# Shaping an antibody interface against a Streptomyces MbtH protein

The surface that this antibody Fv covers on its target, an MbtH protein from Streptomyces, centers on a β-strand with hydrophobic side chains. Around the strand lie loops bearing tryptophans and a helix with several acidic residues.

Target sequence: MDENTRYQVLRNDEEQYSLWPADIEVPAGWQPVGKEGTEAECSAYVDEVWTDMRPKSLRERMENAGA

Starting design: VH: QVQLVQSGAEVKKPGASVKVSCKAFGYTFTFSQMHWVRQAPGQGLEWVGWIIILFGFPRYAQKFQGRVTMTRDTSISTAYMELSRLRSDDTAVYYCARKDLGGPGRGESWGQGTMVTVSS VL: DIQMTQSPSSVSASVGDRVTIACQASQYIKNNLNWYQQRPGKAPQLLIYAASTLYSGVPSRFSGSGSGTDFTLTINSLQPEDFATYYCQQRRSLPYTFGGGTKLEIK

Modelled complex:
Amino acid sequence: MDENTRYQVLRNDEEQYSLWPADIEVPAGWQPVGKEGTEAECSAYVDEVWTDMRPKSLRERMENAGA
Amino acid sequence: QVQLVQSGAEVKKPGASVKVSCKAFGYTFTFSQMHWVRQAPGQGLEWVGWIIILFGFPRYAQKFQGRVTMTRDTSISTAYMELSRLRSDDTAVYYCARKDLGGPGRGESWGQGTMVTVSS
Amino acid sequence: DIQMTQSPSSVSASVGDRVTIACQASQYIKNNLNWYQQRPGKAPQLLIYAASTLYSGVPSRFSGSGSGTDFTLTINSLQPEDFATYYCQQRRSLPYTFGGGTKLEIK
Repeated sequence: MDENTRYQVLRNDEEQYSLWPADIEVPAGWQPVGKEGTEAECSAYVDEVWTDMRPKSLRERMENAGA
Repeated sequence: QVQLVQSGAEVKKPGASVKVSCKAFGYTFTFSQMHWVRQAPGQGLEWVGWIIILFGFPRYAQKFQGRVTMTRDTSISTAYMELSRLRSDDTAVYYCARKDLGGPGRGESWGQGTMVTVSS
Repeated sequence: DIQMTQSPSSVSASVGDRVTIACQASQYIKNNLNWYQQRPGKAPQLLIYAASTLYSGVPSRFSGSGSGTDFTLTINSLQPEDFATYYCQQRRSLPYTFGGGTKLEIK
């Protein structure tokens, strides 16, 4: 398998997502979600799961303000 | 309303460098990838590389490794591609193309292209 | 590098015709294949990704099929605006190589 084209999906505490090479140490503040594959496979996963792109903290402030 | 606006045409001599800019409008620049693709006159498309915008993390086609640098400035939503030690066969139109992550309505858009001519 | 071979290199067809363009990868790429349309003087535009998924806003007369190494783009009922060059691109491994292109001429 070509290690240079293998990616993983990362998520941060604001429930935002990114792709990252699977063979490189994960950046601080980000955690793997357990999805790995090609760039296209990881992108498709993110498209499916990340439907509200607002940071979690903003989303919660807006919900509290509208209550 | 997504738009990528590239810098203007460049004429360079062999051995020089060129830096092409690509300014993004109408989408979340930070959560995207930027690809660079070139097309020599009358020829097909050639992938040069890409950059994960959030982390400033690039990958390049091996043929350009050591001569190309891809960067971005998130404060002005602009990506850059610099190609050094230019030679005549680098003459091409250089395109930026964004690829977004997440949510409905995201996708792929291309800039208008930047002609780079390398001649003595 | 994965080589992408397109055929034919050019085709002439009439409005209303069905046109099929082939793309073959030198190695297994599963469904990691995009199709692009490039009109003269314009940037390429994505038509199909993941071999068969139509990109948003692309007319339904375009379709893609194939998996592994052999892929096709089909245009059902050719329109005048379909005059363009078509490229496949693999997204399995770096570098993300393109096919050589197929020029479609409308009679």

Residues are numbered sequentially along each chain, not by an antibody scheme, and antibody residues are labelled heavy or light. At the start, the second heavy loop (CDR-H2) lies over target Trp20 and Trp30. CDR-H3 reaches from target Leu19 to Asp47 and Trp50, while the light chain meets target Glu39, Glu41 and the N-terminal segment.

All structures and binding outcomes here come from computation, and none has been measured. Each mutant is made from, and compared with, the best design so far, called the incumbent.

## 1. Heavy G102M, light R91D and light R92T

Heavy Gly102 and light Arg92 use their backbones to hydrogen-bond to target Asp47 and Thr5, respectively. Light Arg91 forms a salt bridge with target Glu39.

The combination is computed to be roughly neutral, so the starting design stays. The antibody adopts a different pose, with heavy Met102 against target Trp30, light Thr92 bonded to the backbone of target Thr5, and light Asp91 near the like charge of target Glu39. Because the pose shifts, the tie says little about how each replacement would suit the original one.

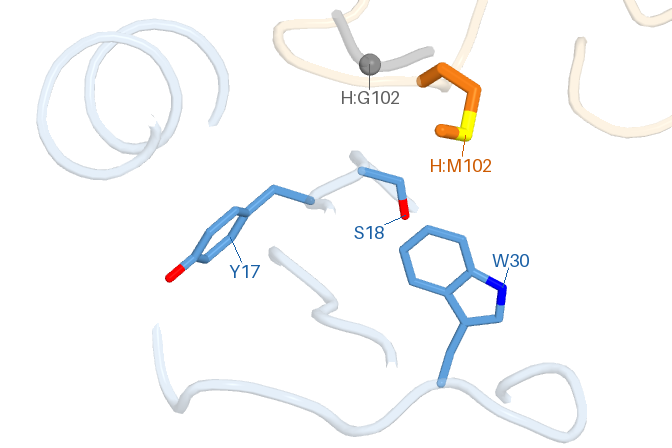
Heavy G102M near target Tyr17, Ser18 and Trp30, with the old binder laid onto the new pose, the old residue gray, the new one orange and the target blue. In every panel, a dashed line is a polar contact in that particular model; the text follows the consensus of the predictions, so the two can differ.

## 2. Heavy F55I

Heavy Phe55 nestles among target Ser18, Trp20, Pro27 and Trp30. With isoleucine, the modelled interface deteriorates, and the mutant is dropped. No reliable pose emerges, but a branched side chain plausibly fits this tryptophan-lined patch less well than a flat ring.

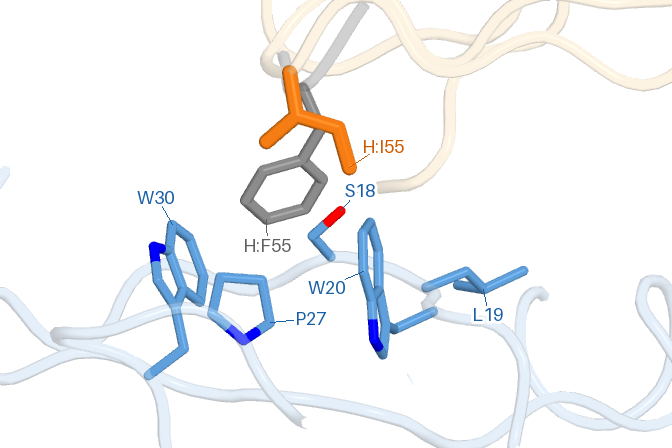
Heavy F55I laid onto the earlier pose, beside target Ser18, Trp20, Pro27 and Trp30.

## 3. Heavy F55V

Valine now replaces the same ring between target Trp20 and Trp30. This is computed to be unfavorable, and the antibody's placement is again uncertain. Heavy Phe55 stays, and the two results suggest that hydrophobicity alone is insufficient here.

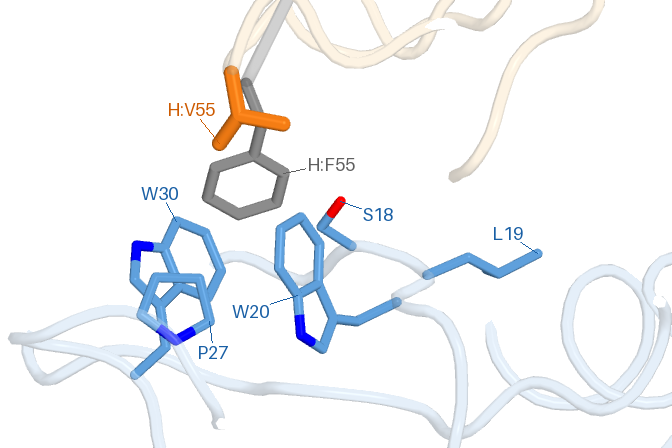
Heavy F55V laid onto the earlier pose, beside target Ser18, Trp20, Pro27 and Trp30.

## 4. Heavy L101Y, G103L and P104G

Heavy Leu101 touches target Ser18, Leu19 and Ser43. Heavy Gly103 shares a main-chain hydrogen bond with target Trp50, and heavy Pro104 has no lasting contact.

The modelled interface improves, making this mutant the incumbent. Heavy Tyr101 meets target Ser18, Leu19, Val46 and Trp50. Heavy Leu103 keeps the main-chain bond while covering target Thr51 and Met53, and heavy Gly104 bonds to the backbone of target Asp47. Extra buried surface may help, as may the backbone NH that proline lacks, but the three contributions are not separated.

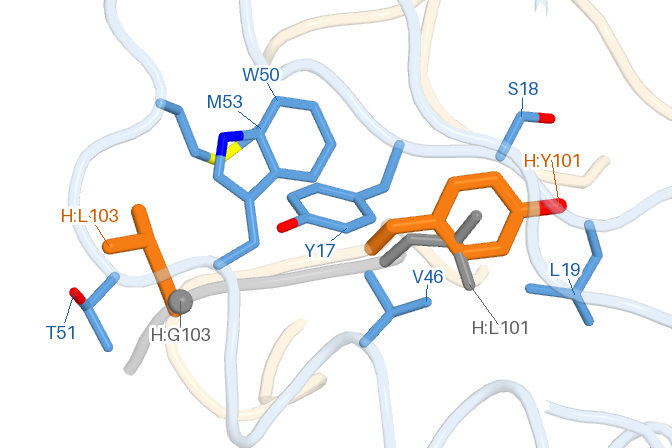
Heavy L101Y and G103L among target Leu19, Val46, Trp50, Thr51 and Met53.

## 5. Heavy F31N

In CDR-H1, heavy Phe31 rests against target Gln16 and Trp50. Asparagine is computed to be strongly unfavorable and is not kept. It retains only the contact with target Trp50, and heavy Gln33 stops pressing against target Glu39. A small polar amide probably covers too little of the surface the ring occupies.

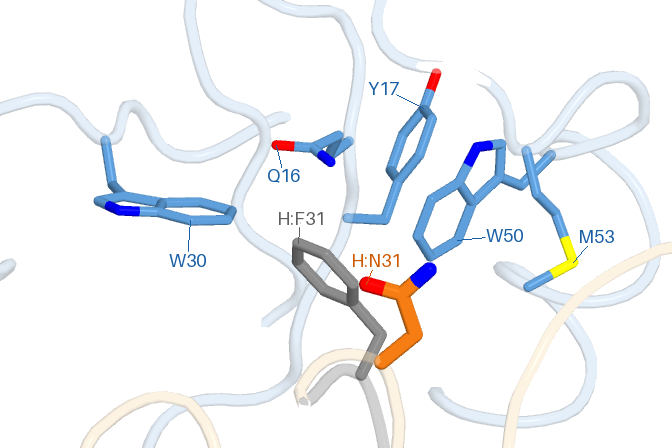
Heavy F31N beside target Gln16, Tyr17 and Trp50.

## 6. Heavy F57V, light Q27K and light Y96N

Heavy Phe57 lies on target Trp20, Pro21 and Ile24. Light Gln27 has no regular partner, and light Tyr96 grazes target Tyr7 and Glu39.

The modelled interface deteriorates sharply, and the incumbent stands. Heavy Val57 misses target Ile24, light Asn96 makes no stable contact, and light Asn32 loses its hydrogen bond to target Thr38. New salt bridges join light Lys27 to target Glu3 and light Arg92 to target Glu41. They apparently cannot offset the removal of two rings, though neither removal can be blamed alone.

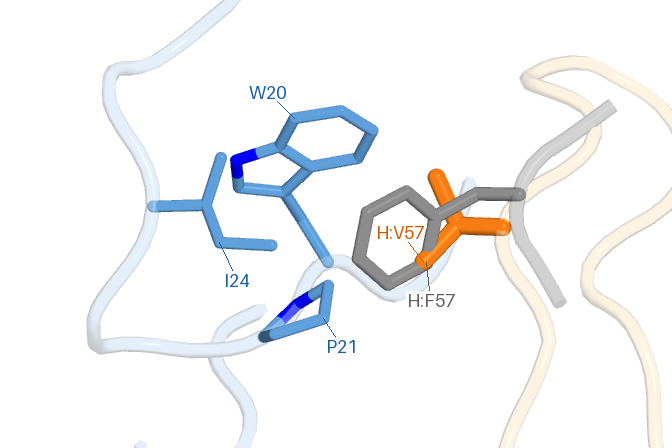
Heavy F57V against target Trp20, Pro21 and Ile24.

## 7. Light T53N

Light Thr53, in CDR-L2, makes no consistent contact with the target. The modelled interface is essentially unchanged by asparagine, so threonine stays. The new residue also finds no partner, which likely explains the indifference.

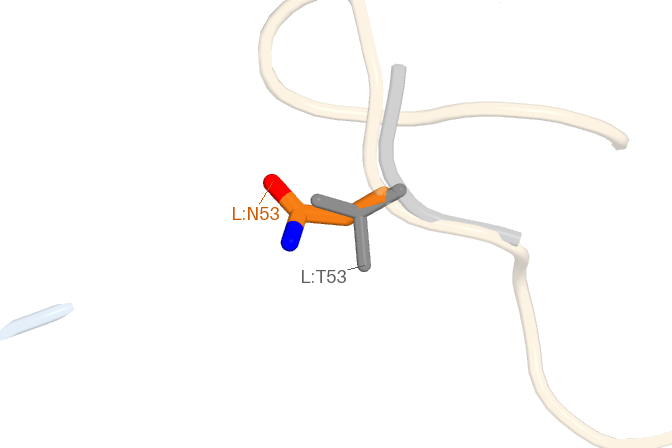
Light T53N, with no target residue near enough to draw.

## 8. Heavy I52Y

Heavy Ile52 just brushes the target strand from Ser18 to Pro21. Tyrosine is computed to be highly unfavorable and is discarded. There is no dependable pose to inspect, but the space above the strand may be too tight for so large a side chain.

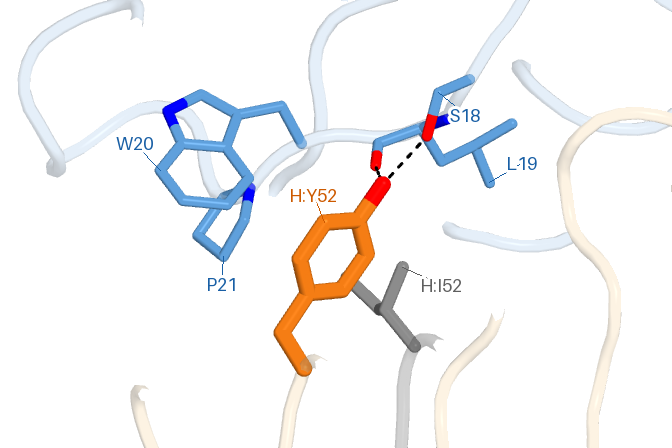
Heavy I52Y beside target Ser18, Leu19, Trp20 and Pro21.

## 9. Heavy Y101N and light Y96L

Heavy Tyr101 covers target Ser18, Leu19, Val46 and Trp50, while light Tyr96 skims target Tyr7 and Glu39. With both replaced, the modelled interface deteriorates, so both tyrosines remain.

Heavy Asn101 hydrogen-bonds to target Ser43 but keeps only Val46 of its former partners. Light Leu96 has no persistent contact, and heavy Gln33 disengages from target Glu39. Lost hydrophobic coverage is a likely cause, although either replacement could be responsible.

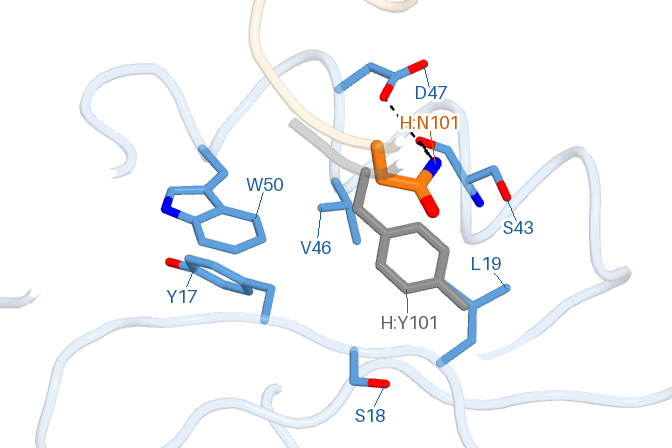
Heavy Y101N among target Ser18, Leu19, Ser43, Val46 and Trp50.

## 10. Heavy G102Y and light Y96M

The backbone of heavy Gly102 bonds to target Asp47, and light Tyr96 sits at the fringe of target Tyr7 and Glu39. The pair of replacements is computed to be markedly unfavorable, and neither is retained.

Heavy Tyr102 reaches target Trp50 and Met53, light Met96 touches target Glu39, and heavy Tyr101 adds target Ser43. However, heavy Leu103 loses target Met53, and heavy Gly104 loses its bond to target Asp47. The new ring may disturb its neighbors in the loop, though the light replacement could also contribute.

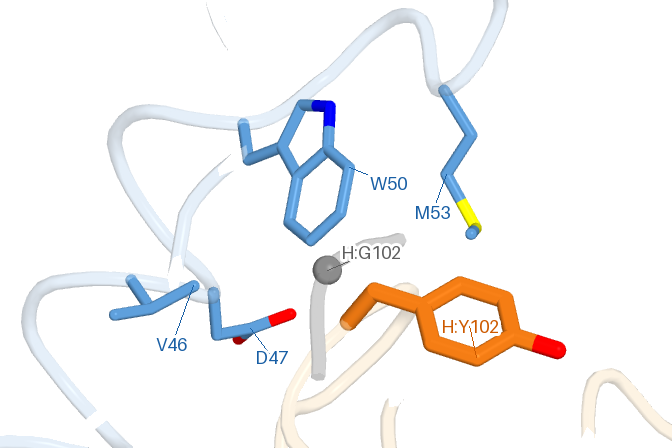
Heavy G102Y near target Val46, Asp47, Trp50 and Met53.

## 11. Heavy D100A

Heavy Asp100 makes only glancing contact with target Asp47. With alanine, the modelled interface improves, and the mutant becomes the incumbent. Heavy Ala100 is just as marginal, so contacts do not explain the gain. Removing a negative charge near the acidic helix plausibly relieves repulsion.

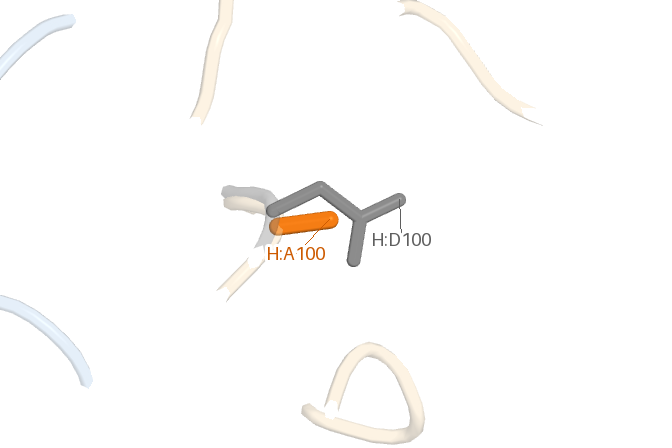
Heavy D100A, with no target residue within drawing range.

## 12. Heavy Y101L

This replacement restores leucine where heavy Tyr101 meets target Ser18, Leu19, Val46 and Trp50. It is computed to be about neutral, and tyrosine is kept.

Heavy Leu101 trades target Trp50 for Ser43, while heavy Gln33 loses target Glu39 and heavy Leu103 loses target Thr51. Either hydrophobic side chain seems adequate. This hints that mutant 4 owes its gain more to heavy positions 103 and 104, although the background now includes heavy Ala100.

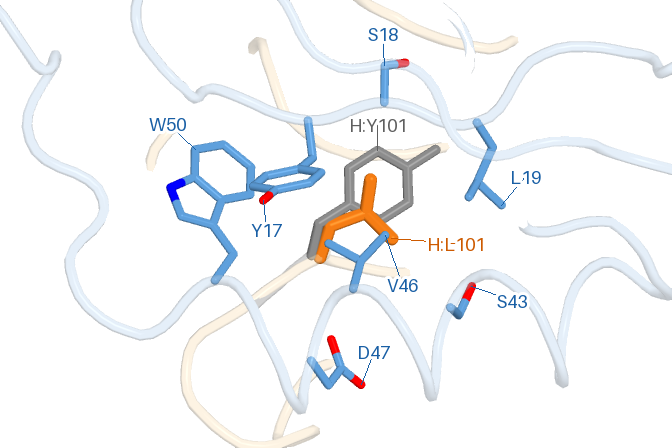
Heavy Y101L among target Ser18, Leu19, Ser43, Val46 and Trp50.

## 13. Heavy Q33L

Heavy Gln33 both leans on and hydrogen-bonds to target Glu39. Leucine is computed to be favorable and is carried forward.

Heavy Leu33 still lies against target Glu39, which now hydrogen-bonds to heavy His35. Heavy Trp50 leaves that glutamate and gains a bond to target Tyr7, heavy Ile52 settles on target Trp20, and light Asn32 releases target Thr38. The benefit may come from this wider resettling, with histidine satisfying the carboxylate in glutamine's place.

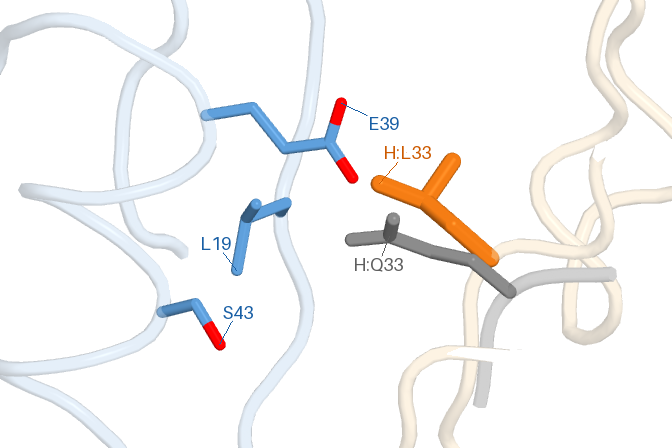
Heavy Q33L beside target Leu19, Glu39 and Ser43.

## 14. Heavy T28S and Y101W

Heavy Thr28 has no settled contact. In this incumbent, heavy Tyr101 touches target Ser18, Leu19 and Val46.

The modelled interface improves, and both replacements are kept. Heavy Trp101 holds those contacts, adds target Trp50, and hydrogen-bonds to the backbone of target Tyr17. Heavy Ser28 remains unengaged. The indole, with its broad face and NH donor, is the likelier contributor, but it is not tested alone.

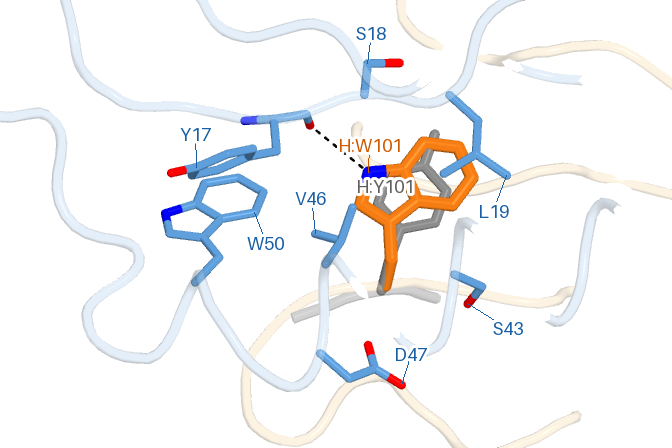
Heavy Y101W among target Tyr17, Ser18, Leu19, Val46 and Trp50.

## 15. Heavy L54H and R106L

Heavy Leu54 touches target Trp30, and heavy Arg106 now lies against target Asp47. The modelled interface holds about level, so the incumbent stays.

Heavy His54 preserves the tryptophan contact, whereas heavy Leu106 has no firm partner. Light Arg92 gains a hydrogen bond to target Asn4, and light Ser93 gains one to the backbone of target Glu3. Both positions may be tolerant, or gains and losses may cancel.

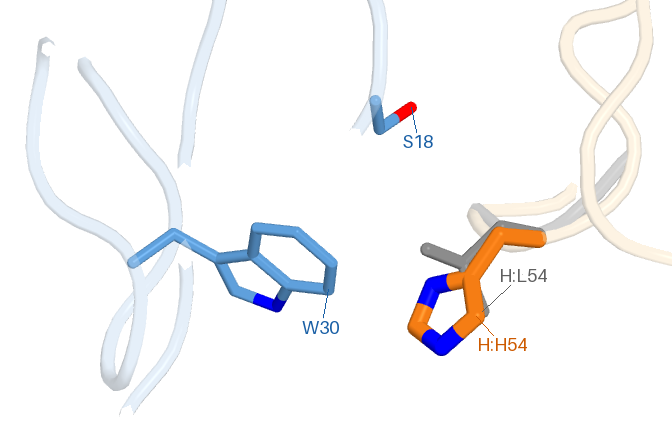
Heavy L54H beside target Ser18 and Trp30.

## 16. Heavy F31L

Leucine replaces heavy Phe31, which spans target Gln16 and Trp50. The replacement is computed to be unfavorable, and phenylalanine remains. Heavy Leu31 touches only target Trp50, and heavy Arg59 loses target Pro21. Leucine and asparagine both miss target Gln16, suggesting that the ring's reach matters beyond its hydrophobicity.

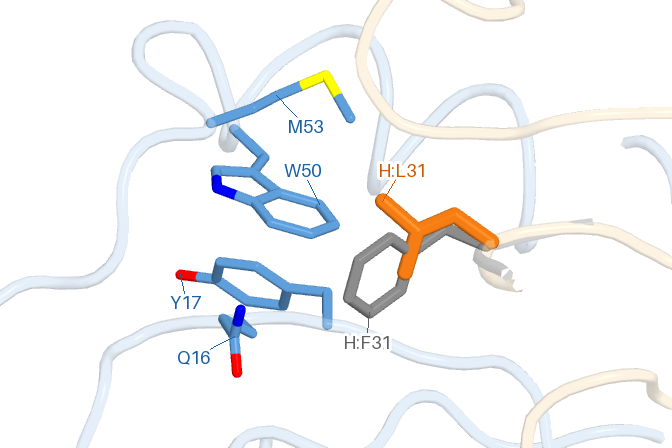
Heavy F31L beside target Gln16, Tyr17 and Trp50.

## What this target wants from a binder

Mutant 14 is the best design overall, predicted to be far better than the start, with a confidently modelled interface. It carries heavy T28S, Q33L, D100A, L101W, G103L and P104G, and its light chain is unchanged.

Final design: VH: QVQLVQSGAEVKKPGASVKVSCKAFGYSFTFSLMHWVRQAPGQGLEWVGWIIILFGFPRYAQKFQGRVTMTRDTSISTAYMELSRLRSDDTAVYYCARKAWGLGGRGESWGQGTMVTVSS VL: DIQMTQSPSSVSASVGDRVTIACQASQYIKNNLNWYQQRPGKAPQLLIYAASTLYSGVPSRFSGSGSGTDFTLTINSLQPEDFATYYCQQRRSLPYTFGGGTKLEIK

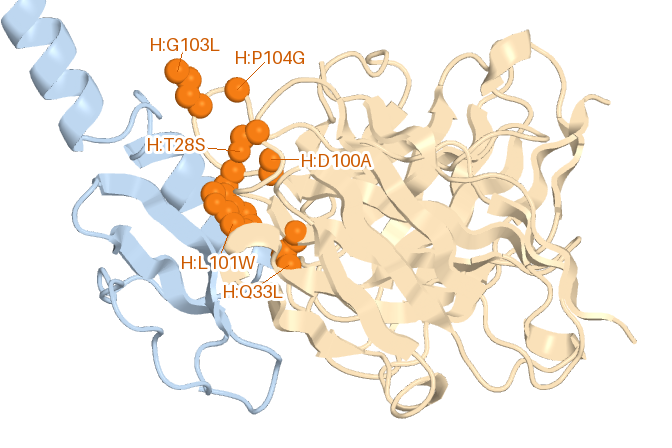
The final complex, with the target pale blue, the antibody pale orange and side chains that differ from the start as orange spheres.

The predictions favor aromatic rings against the target's tryptophans: heavy Phe31 on target Trp50, and heavy Phe55 between target Trp20 and Trp30. Heavy Phe57 on target Trp20 also appears useful, though it is tested only in combination.

In CDR-H3, they favor a large hydrophobic residue at heavy 101, probably best tryptophan, and alanine over aspartate at heavy 100. The preferred loop continues with heavy Gly102, Leu103 and Gly104, offering backbone hydrogen bonds to target Asp47 and Trp50 while covering target Met53. Around target Glu39, the favored arrangement pairs nonpolar heavy Leu33 with polar partners in heavy His35, light Arg91 and light Tyr96.

The predictions argue against smaller side chains at heavy 31 and 55, a bulky ring at heavy 52, and negative charge near target Asp47. Replacing light Tyr96, enlarging heavy Gly102 and making heavy 101 small and polar also look risky, although that evidence comes from mutants with several replacements.